Researcher: The target is a pentapeptide repeat-containing protein from Aurantimonadaceae, possibly one domain of it: MNFNVRPLAEARPPHEFDFEGAVLRTLDFTGINFTSANLKRTDARKTIFARVNFRNADLTGADLRGADLTGARNLTIEQLQSAVIDETTRLPDYIDRSKLTLAAAG

The starting nanobody, numbered sequentially along its chain, is: QVKLEESGGGSVQAGGSLRLSCAASGHISSEFFMGWFRQVPGKEREGVARIVSKQDYIWYADSVRDRFTISQDNAKNTVYLQMNSLKLEDTAIYYCTLIDFGRGSGKVLQQVWGQGTQVTVSS

Backbone model:
Amino acid sequence: MNFNVRPLAEARPPHEFDFEGAVLRTLDFTGINFTSANLKRTDARKTIFARVNFRNADLTGADLRGADLTGARNLTIEQLQSAVIDETTRLPDYIDRSKLTLAAAG
Amino acid sequence: QVKLEESGGGSVQAGGSLRLSCAASGHISSEFFMGWFRQVPGKEREGVARIVSKQDYIWYADSVRDRFTISQDNAKNTVYLQMNSLKLEDTAIYYCTLIDFGRGSGKVLQQVWGQGTQVTVSS
Repeated sequence: MNFNVRPLAEARPPHEFDFEGAVLRTLDFTGINFTSANLKRTDARKTIFARVNFRNADLTGADLRGADLTGARNLTIEQLQSAVIDETTRLPDYIDRSKLTLAAAG
Repeated sequence: QVKLEESGGGSVQAGGSLRLSCAASGHISSEFFMGWFRQVPGKEREGVARIVSKQDYIWYADSVRDRFTISQDNAKNTVYLQMNSLKLEDTAIYYCTLIDFGRGSGKVLQQVWGQGTQVTVSS
């Protein structure tokens, strides 16, 4: 029997979180897979995103001041530039801070 | 008013197994995630394993991958952590936690924590 089998990834799509505009302050999301998550305009100040997977996540306008992104995976300069970050935002080691434009200097 | 109660902790020899349980009570939406963190006193809490309701998504810390298994009994709103091949470094207080996110857009989310259960691994 030969039939059109959908790829396994489509049968088990990545979980998509829709947090647009949510207040996430101080929550601990360590290790969560936020692939394709909608994090637009979240208040994520001091939120713990340690080791979170940000592949294709939309961080536009997210407030990440004081957030902990240490060990975050698949985080890009473009994503960070779209968000609000400052000198208190902790970034993974592979992010070159000199390539970022901070929203405001303290 | 969600409450979490952990059980199943205790002492075990290295190489042994334990099974932790976390029962959630109170009103919870159909969309939440539960998980386990652990903490050695004086150190930062670290995530161990997490599951989204209905087992759509499971995550493990690298240090426990292939040794620990998280699962869920939907009928009882209970999450389990089967811990096999335990090592000395697994000794910690294990905390269950829950975030109810429903449709999280525009909401103030909160995280609920259990009181903790001690796991002690000895050689």

Modeller: All structures here are computed, and every binding effect is a prediction from those modelled interfaces, not a measurement.

Researcher: The first round is F33W+F101I. In CDR1, F33 rests against target F17, F29 and I32; in CDR3, F101 meets target H15, F17 and F19.

Modeller: The pair is predicted to weaken binding, so the starting design remains the template. No reliable placement emerges. Tryptophan may crowd this hydrophobic patch or isoleucine may cover it poorly, but neither is tested alone.

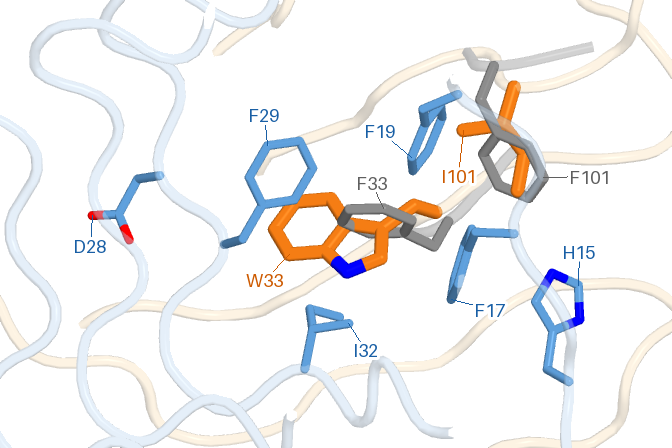
F33W+F101I laid onto the earlier pose near target H15, F17, F19, F29 and I32, with old side chains gray, new ones orange and target residues blue. Dashes in these pictures mark polar contacts in a single prediction; the text counts only contacts that most of the models share.

Researcher: What about S105G? This CDR3 serine hydrogen-bonds to the backbone of target D18 and E20.

Modeller: Predicted affinity falls, and the pose becomes uncertain. Glycine removes the hydroxyl and probably loosens a loop that pairs with the target's backbone.

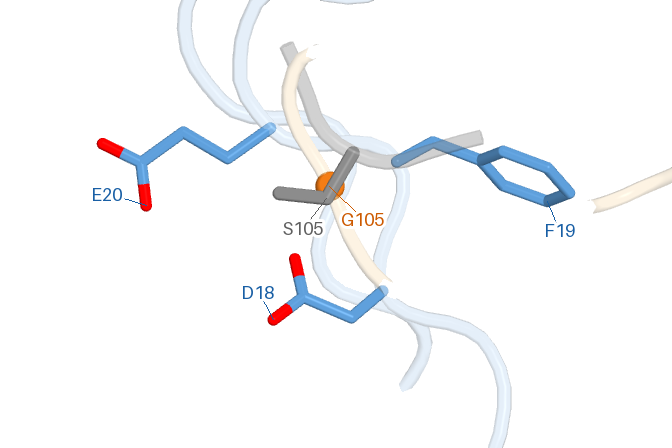
S105G beside target D18, F19 and E20.

Researcher: And I99V, in CDR3, where isoleucine touches target F29?

Modeller: The variant is expected to be a weaker binder, with no dependable pose. Valine is one carbon shorter and may not reach the ring as well.

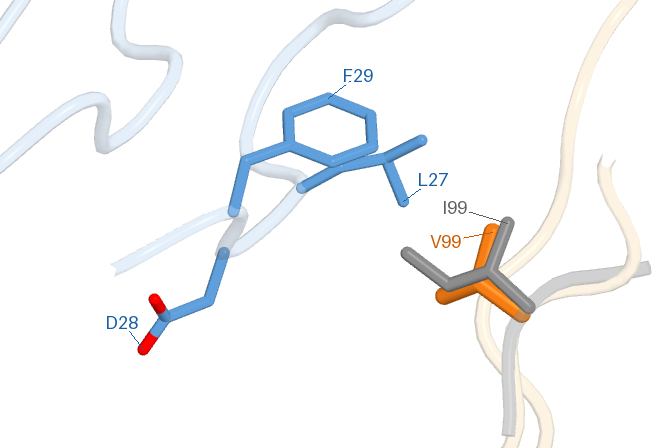
I99V near target L27, D28 and F29.

Researcher: Next is Y57N+Q111R. Y57 in CDR2 hydrogen-bonds to the target's G31 backbone and leans on its I32. Q111 in CDR3 hydrogen-bonds to the target's D28 backbone.

Modeller: The predicted effect is negative, and the model cannot settle on an arrangement. Either swap could disrupt a hydrogen bond, even though arginine seems a natural partner for aspartate.

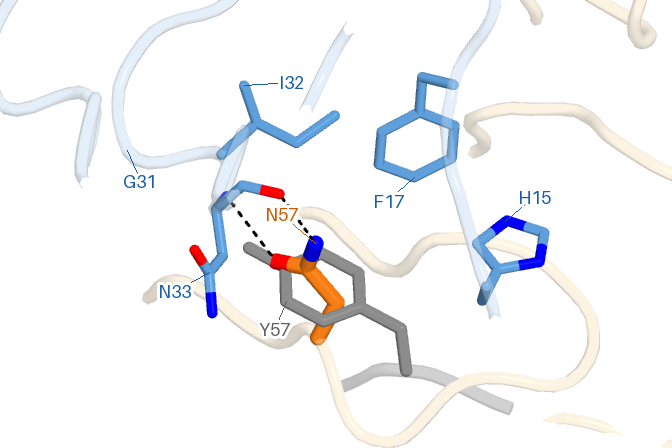
Y57N near target G31, I32 and N33.

Researcher: How does F101M fare, replacing the ring against target H15, F17 and F19?

Modeller: Predicted affinity is essentially unchanged, and the template stays. The pose shifts: methionine keeps target F17 and F19, drops H15 and reaches F29, I32 and F34. Binder F33 loses target F17, and binder R50 trades target I32 for T30. A flexible hydrophobic chain apparently can stand in for the ring.

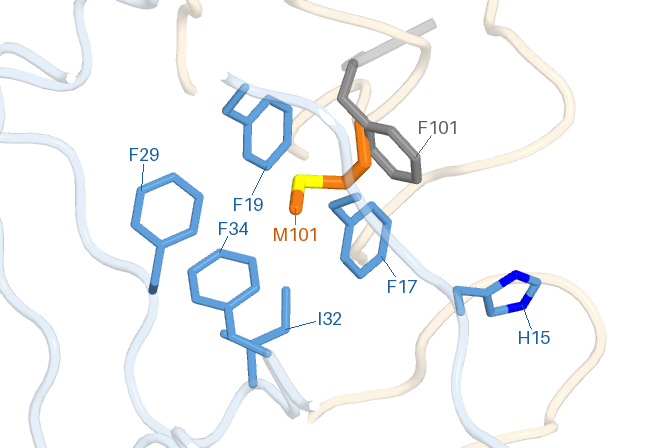
F101M among target H15, F17, F19, F29, I32 and F34.

Researcher: Then F33L+W59S+K107Y? F33 lies on the hydrophobic patch, W59 in CDR2 covers target G31, and K107 in CDR3 pairs backbones with target V23.

Modeller: This one is less likely to bind, by the model, and has no trustworthy pose. Losing two aromatic side chains may strip away contact surface, though the three effects cannot be separated.

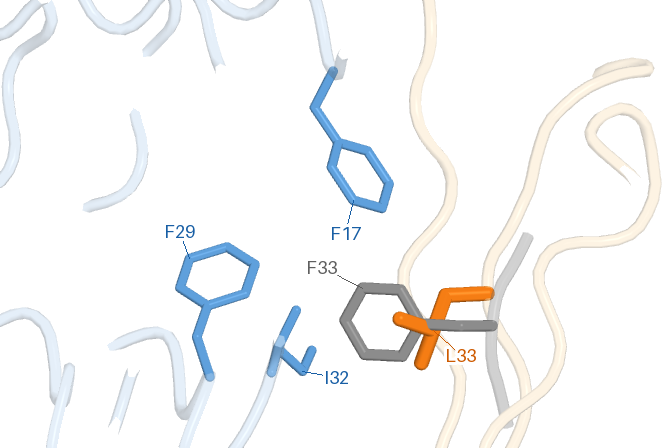
F33L beside target F17, F29 and I32.

Researcher: What does S105R do, at the serine bonded to the backbone of target D18 and E20?

Modeller: It is predicted to strengthen binding and becomes the template. The backbone bond to D18 survives, while arginine lies along D18 and E20 and forms salt bridges with both. A long, positive side chain likely suits this acidic loop.

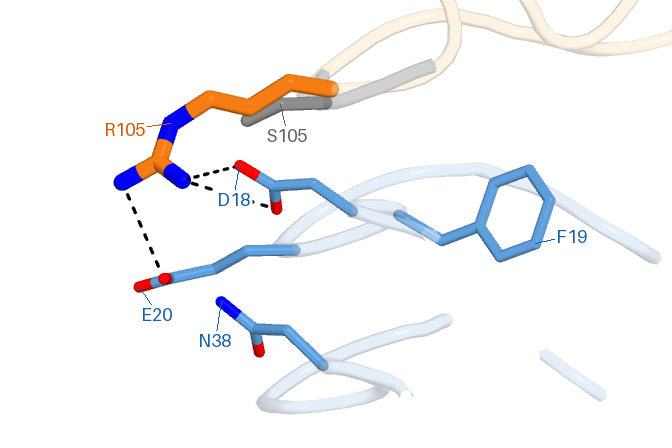
S105R beside target D18, F19 and E20.

Researcher: Now F33Y+Q55R+R105S. F33 contacts target F17, F29 and I32. Q55 in CDR2 bonds to the target's P14 backbone and touches its H15. R105 holds those salt bridges.

Modeller: Predicted affinity falls sharply, with no credible placement. Restoring serine gives up the previous gain, and a hydroxyl on the hydrophobic patch or the arginine at 55 may add to the cost.

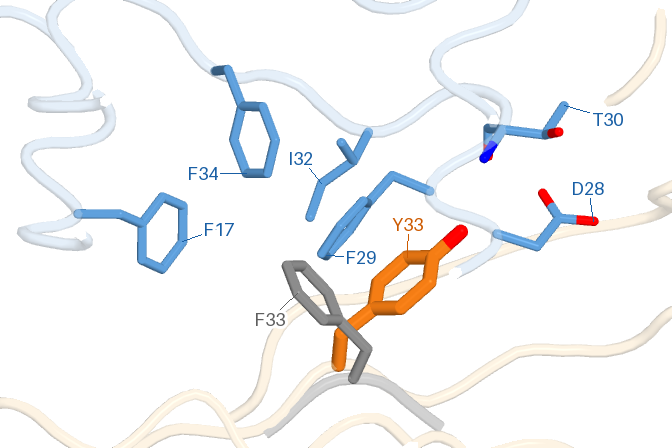
F33Y near target F17, F29, I32 and F34.

Researcher: And L109V? This CDR3 leucine nestles against target F19, L24 and L27 and pairs backbones with V23.

Modeller: The predicted effect is neutral, so leucine stays. Valine keeps all those contacts, although binder Y57 loses target I32. The site seems to accept a smaller aliphatic side chain.

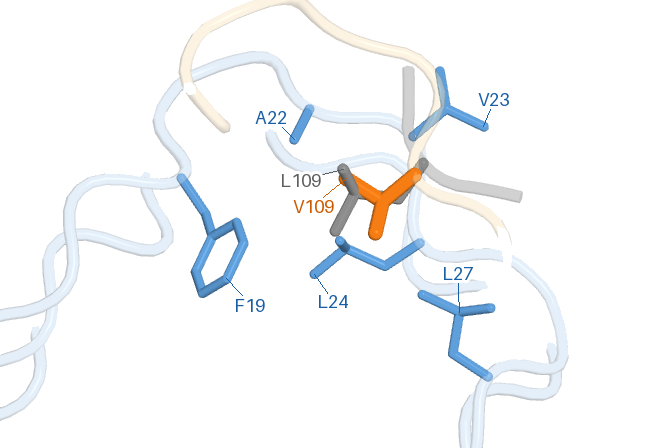
L109V among target F19, V23, L24 and L27.

Researcher: What about F33L+F101N+K107Y? The two phenylalanines share target F17, F101 also meets F19, and K107 has its backbone bond to target V23.

Modeller: It is expected to be a much weaker binder, and the model finds no convincing pose. Removing both rings and putting a polar amide on the hydrophobic patch is a plausible cause, though no swap is isolated.

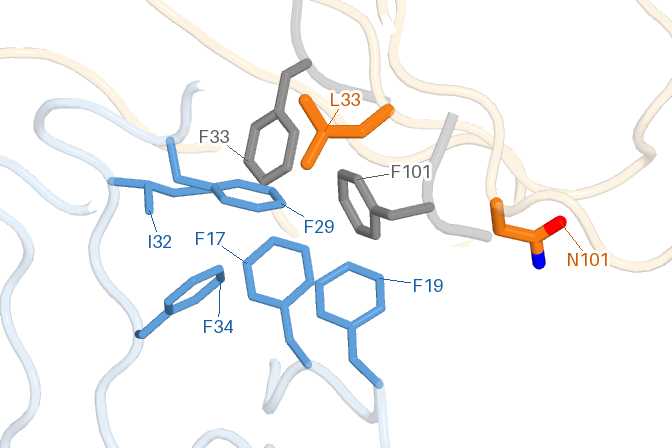
F33L+F101N near target F17, F19, F29, I32 and F34.

Researcher: Next comes V108N+Q110S, both in CDR3. V108 sits against target V23, and Q110 only grazes target L27.

Modeller: Predicted affinity rises, and both swaps join the template. The new residues touch the same partners. Elsewhere, binder F33 gains target F19, binder F37 gains target T30, and the salt bridge to target D28 passes from binder R50 to R45. A subtle reseating may be responsible, but neither swap can be credited alone.

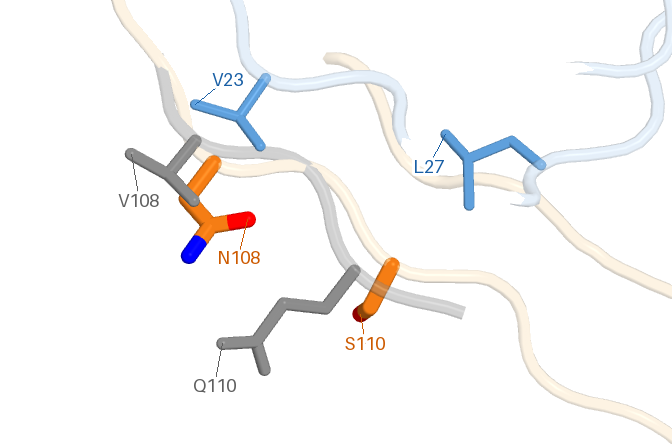
V108N+Q110S beside target V23 and L27.

Researcher: And E31D+L109H? E31 in CDR1 brushes target H15, while L109 lies against target F19, L24 and L27.

Modeller: The predicted effect is strongly negative. Aspartate makes no lasting contact. Histidine keeps target F19, L24 and the V23 backbone bond but loses L27, while binder F33 gains target F34. A polar ring probably fits this greasy site badly, though E31D may contribute.

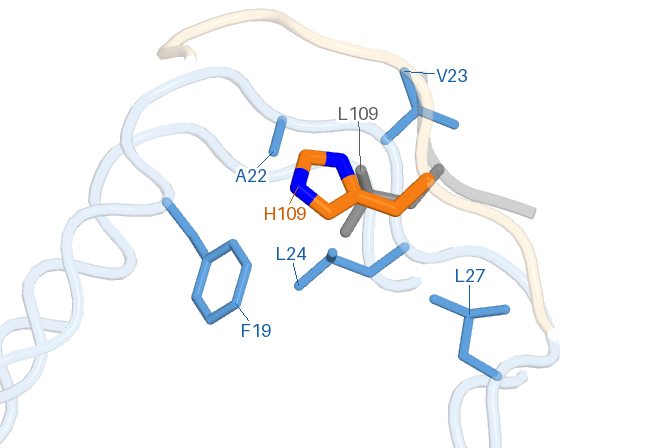
L109H among target F19, V23, L24 and L27.

Researcher: What of I58T, at a CDR2 position with no consistent target contact?

Modeller: It is more likely to bind, by the model, and is carried forward. Threonine makes no consistent contact either, so the contacts do not explain the gain.

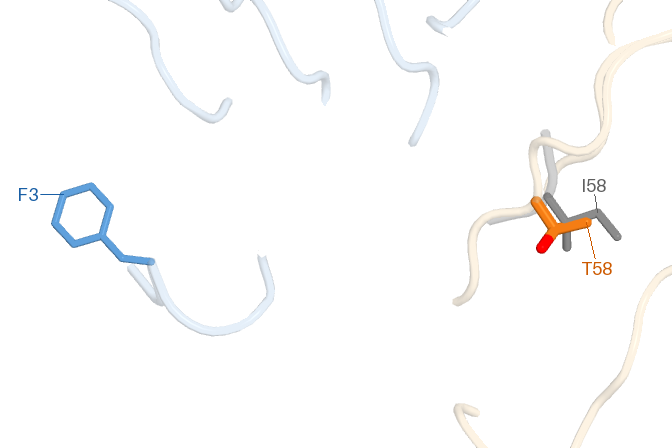
I58T shown with target F3.

Researcher: Then E31I+V52N+I99L. E31 skims target H15, V52 in CDR2 lightly touches target F17 and I32, and I99 meets target L27 and F29.

Modeller: Together they are predicted to strengthen binding, giving a new template. I31 grazes target F17, N52 has no regular partner, and L99 contacts target F29 and I32. Binder F101 gains target F29, while binder F33 loses target F19 and F29 and binder Y57 loses target I32. Framework E44 forms a salt bridge with target R90 but also nears the like-charged D68. The hydrophobic core may fit together better, though the credit cannot be divided.

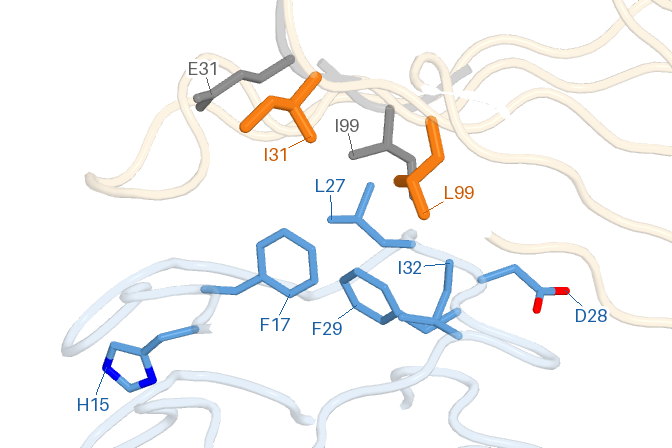
I99L and E31I near target H15, F17, L27, F29 and I32.

Researcher: How about L109F? The leucine now touches target F19, L24, L27 and F29.

Modeller: Predicted affinity drops steeply, and no reliable pose remains. Given the valine and histidine variants, the site probably wants a hydrophobic side chain but has little room for a ring.

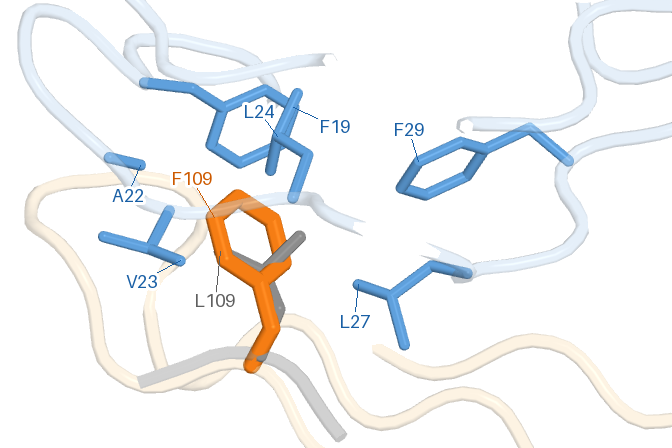
L109F among target F19, L24, L27 and F29.

Researcher: And L99Q, where leucine rests on target F29 and I32?

Modeller: It is predicted to weaken binding greatly, leaving the placement in doubt. Glutamine has similar reach, but its amide would likely be buried without hydrogen-bond partners.

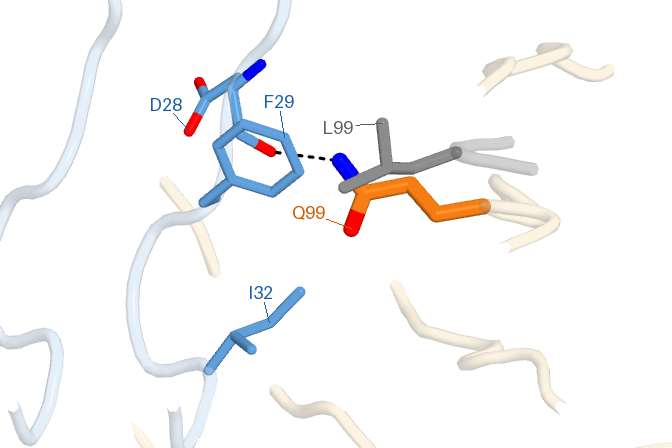
L99Q near target D28, F29 and I32.

Researcher: Which design comes out best overall?

Modeller: The template carrying E31I+V52N+I58T+I99L+S105R+V108N+Q110S. It is expected to be a far stronger binder than the start, and its modelled interface is confident. Its sequence is: QVKLEESGGGSVQAGGSLRLSCAASGHISSIFFMGWFRQVPGKEREGVARINSKQDYTWYADSVRDRFTISQDNAKNTVYLQMNSLKLEDTAIYYCTLLDFGRGRGKNLSQVWGQGTQVTVSS

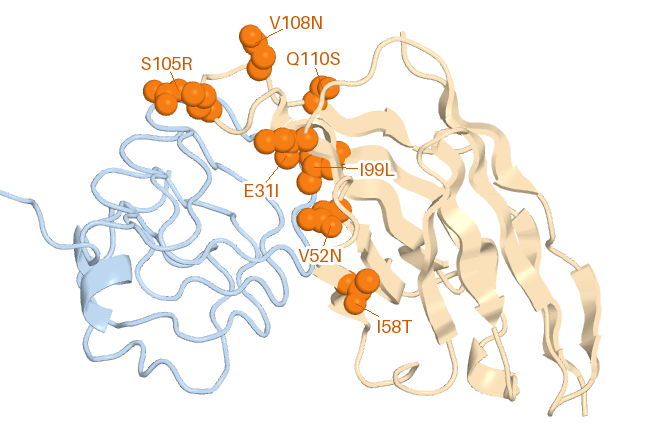
The final complex, with the target pale blue, the binder pale orange and side chains that differ from the start as orange spheres.

Researcher: So what does this target want from a binder?

Modeller: The predictions favor hydrophobic cover for target F17, F19, L24, L27, F29, I32 and F34, supplied by binder positions 33, 99, 101 and 109. That means leucine or isoleucine at 99, phenylalanine or methionine at 101, and leucine or valine at 109. Phenylalanine is the safest choice at 33, although its replacements appear only in combinations.

Around that core, they favor arginine at 105 by target D18, though its salt bridges are absent from the final model. Binder G104 and G106 pair with that aspartate's backbone. Binder F37, R45, R50, Q111 and W113 gather around target D28, and the aromatic binder residues Y57 and W59 meet target G31.

They argue against valine or glutamine at 99, rings at 109, glycine at 105 and, more generally, polar groups on the hydrophobic patch.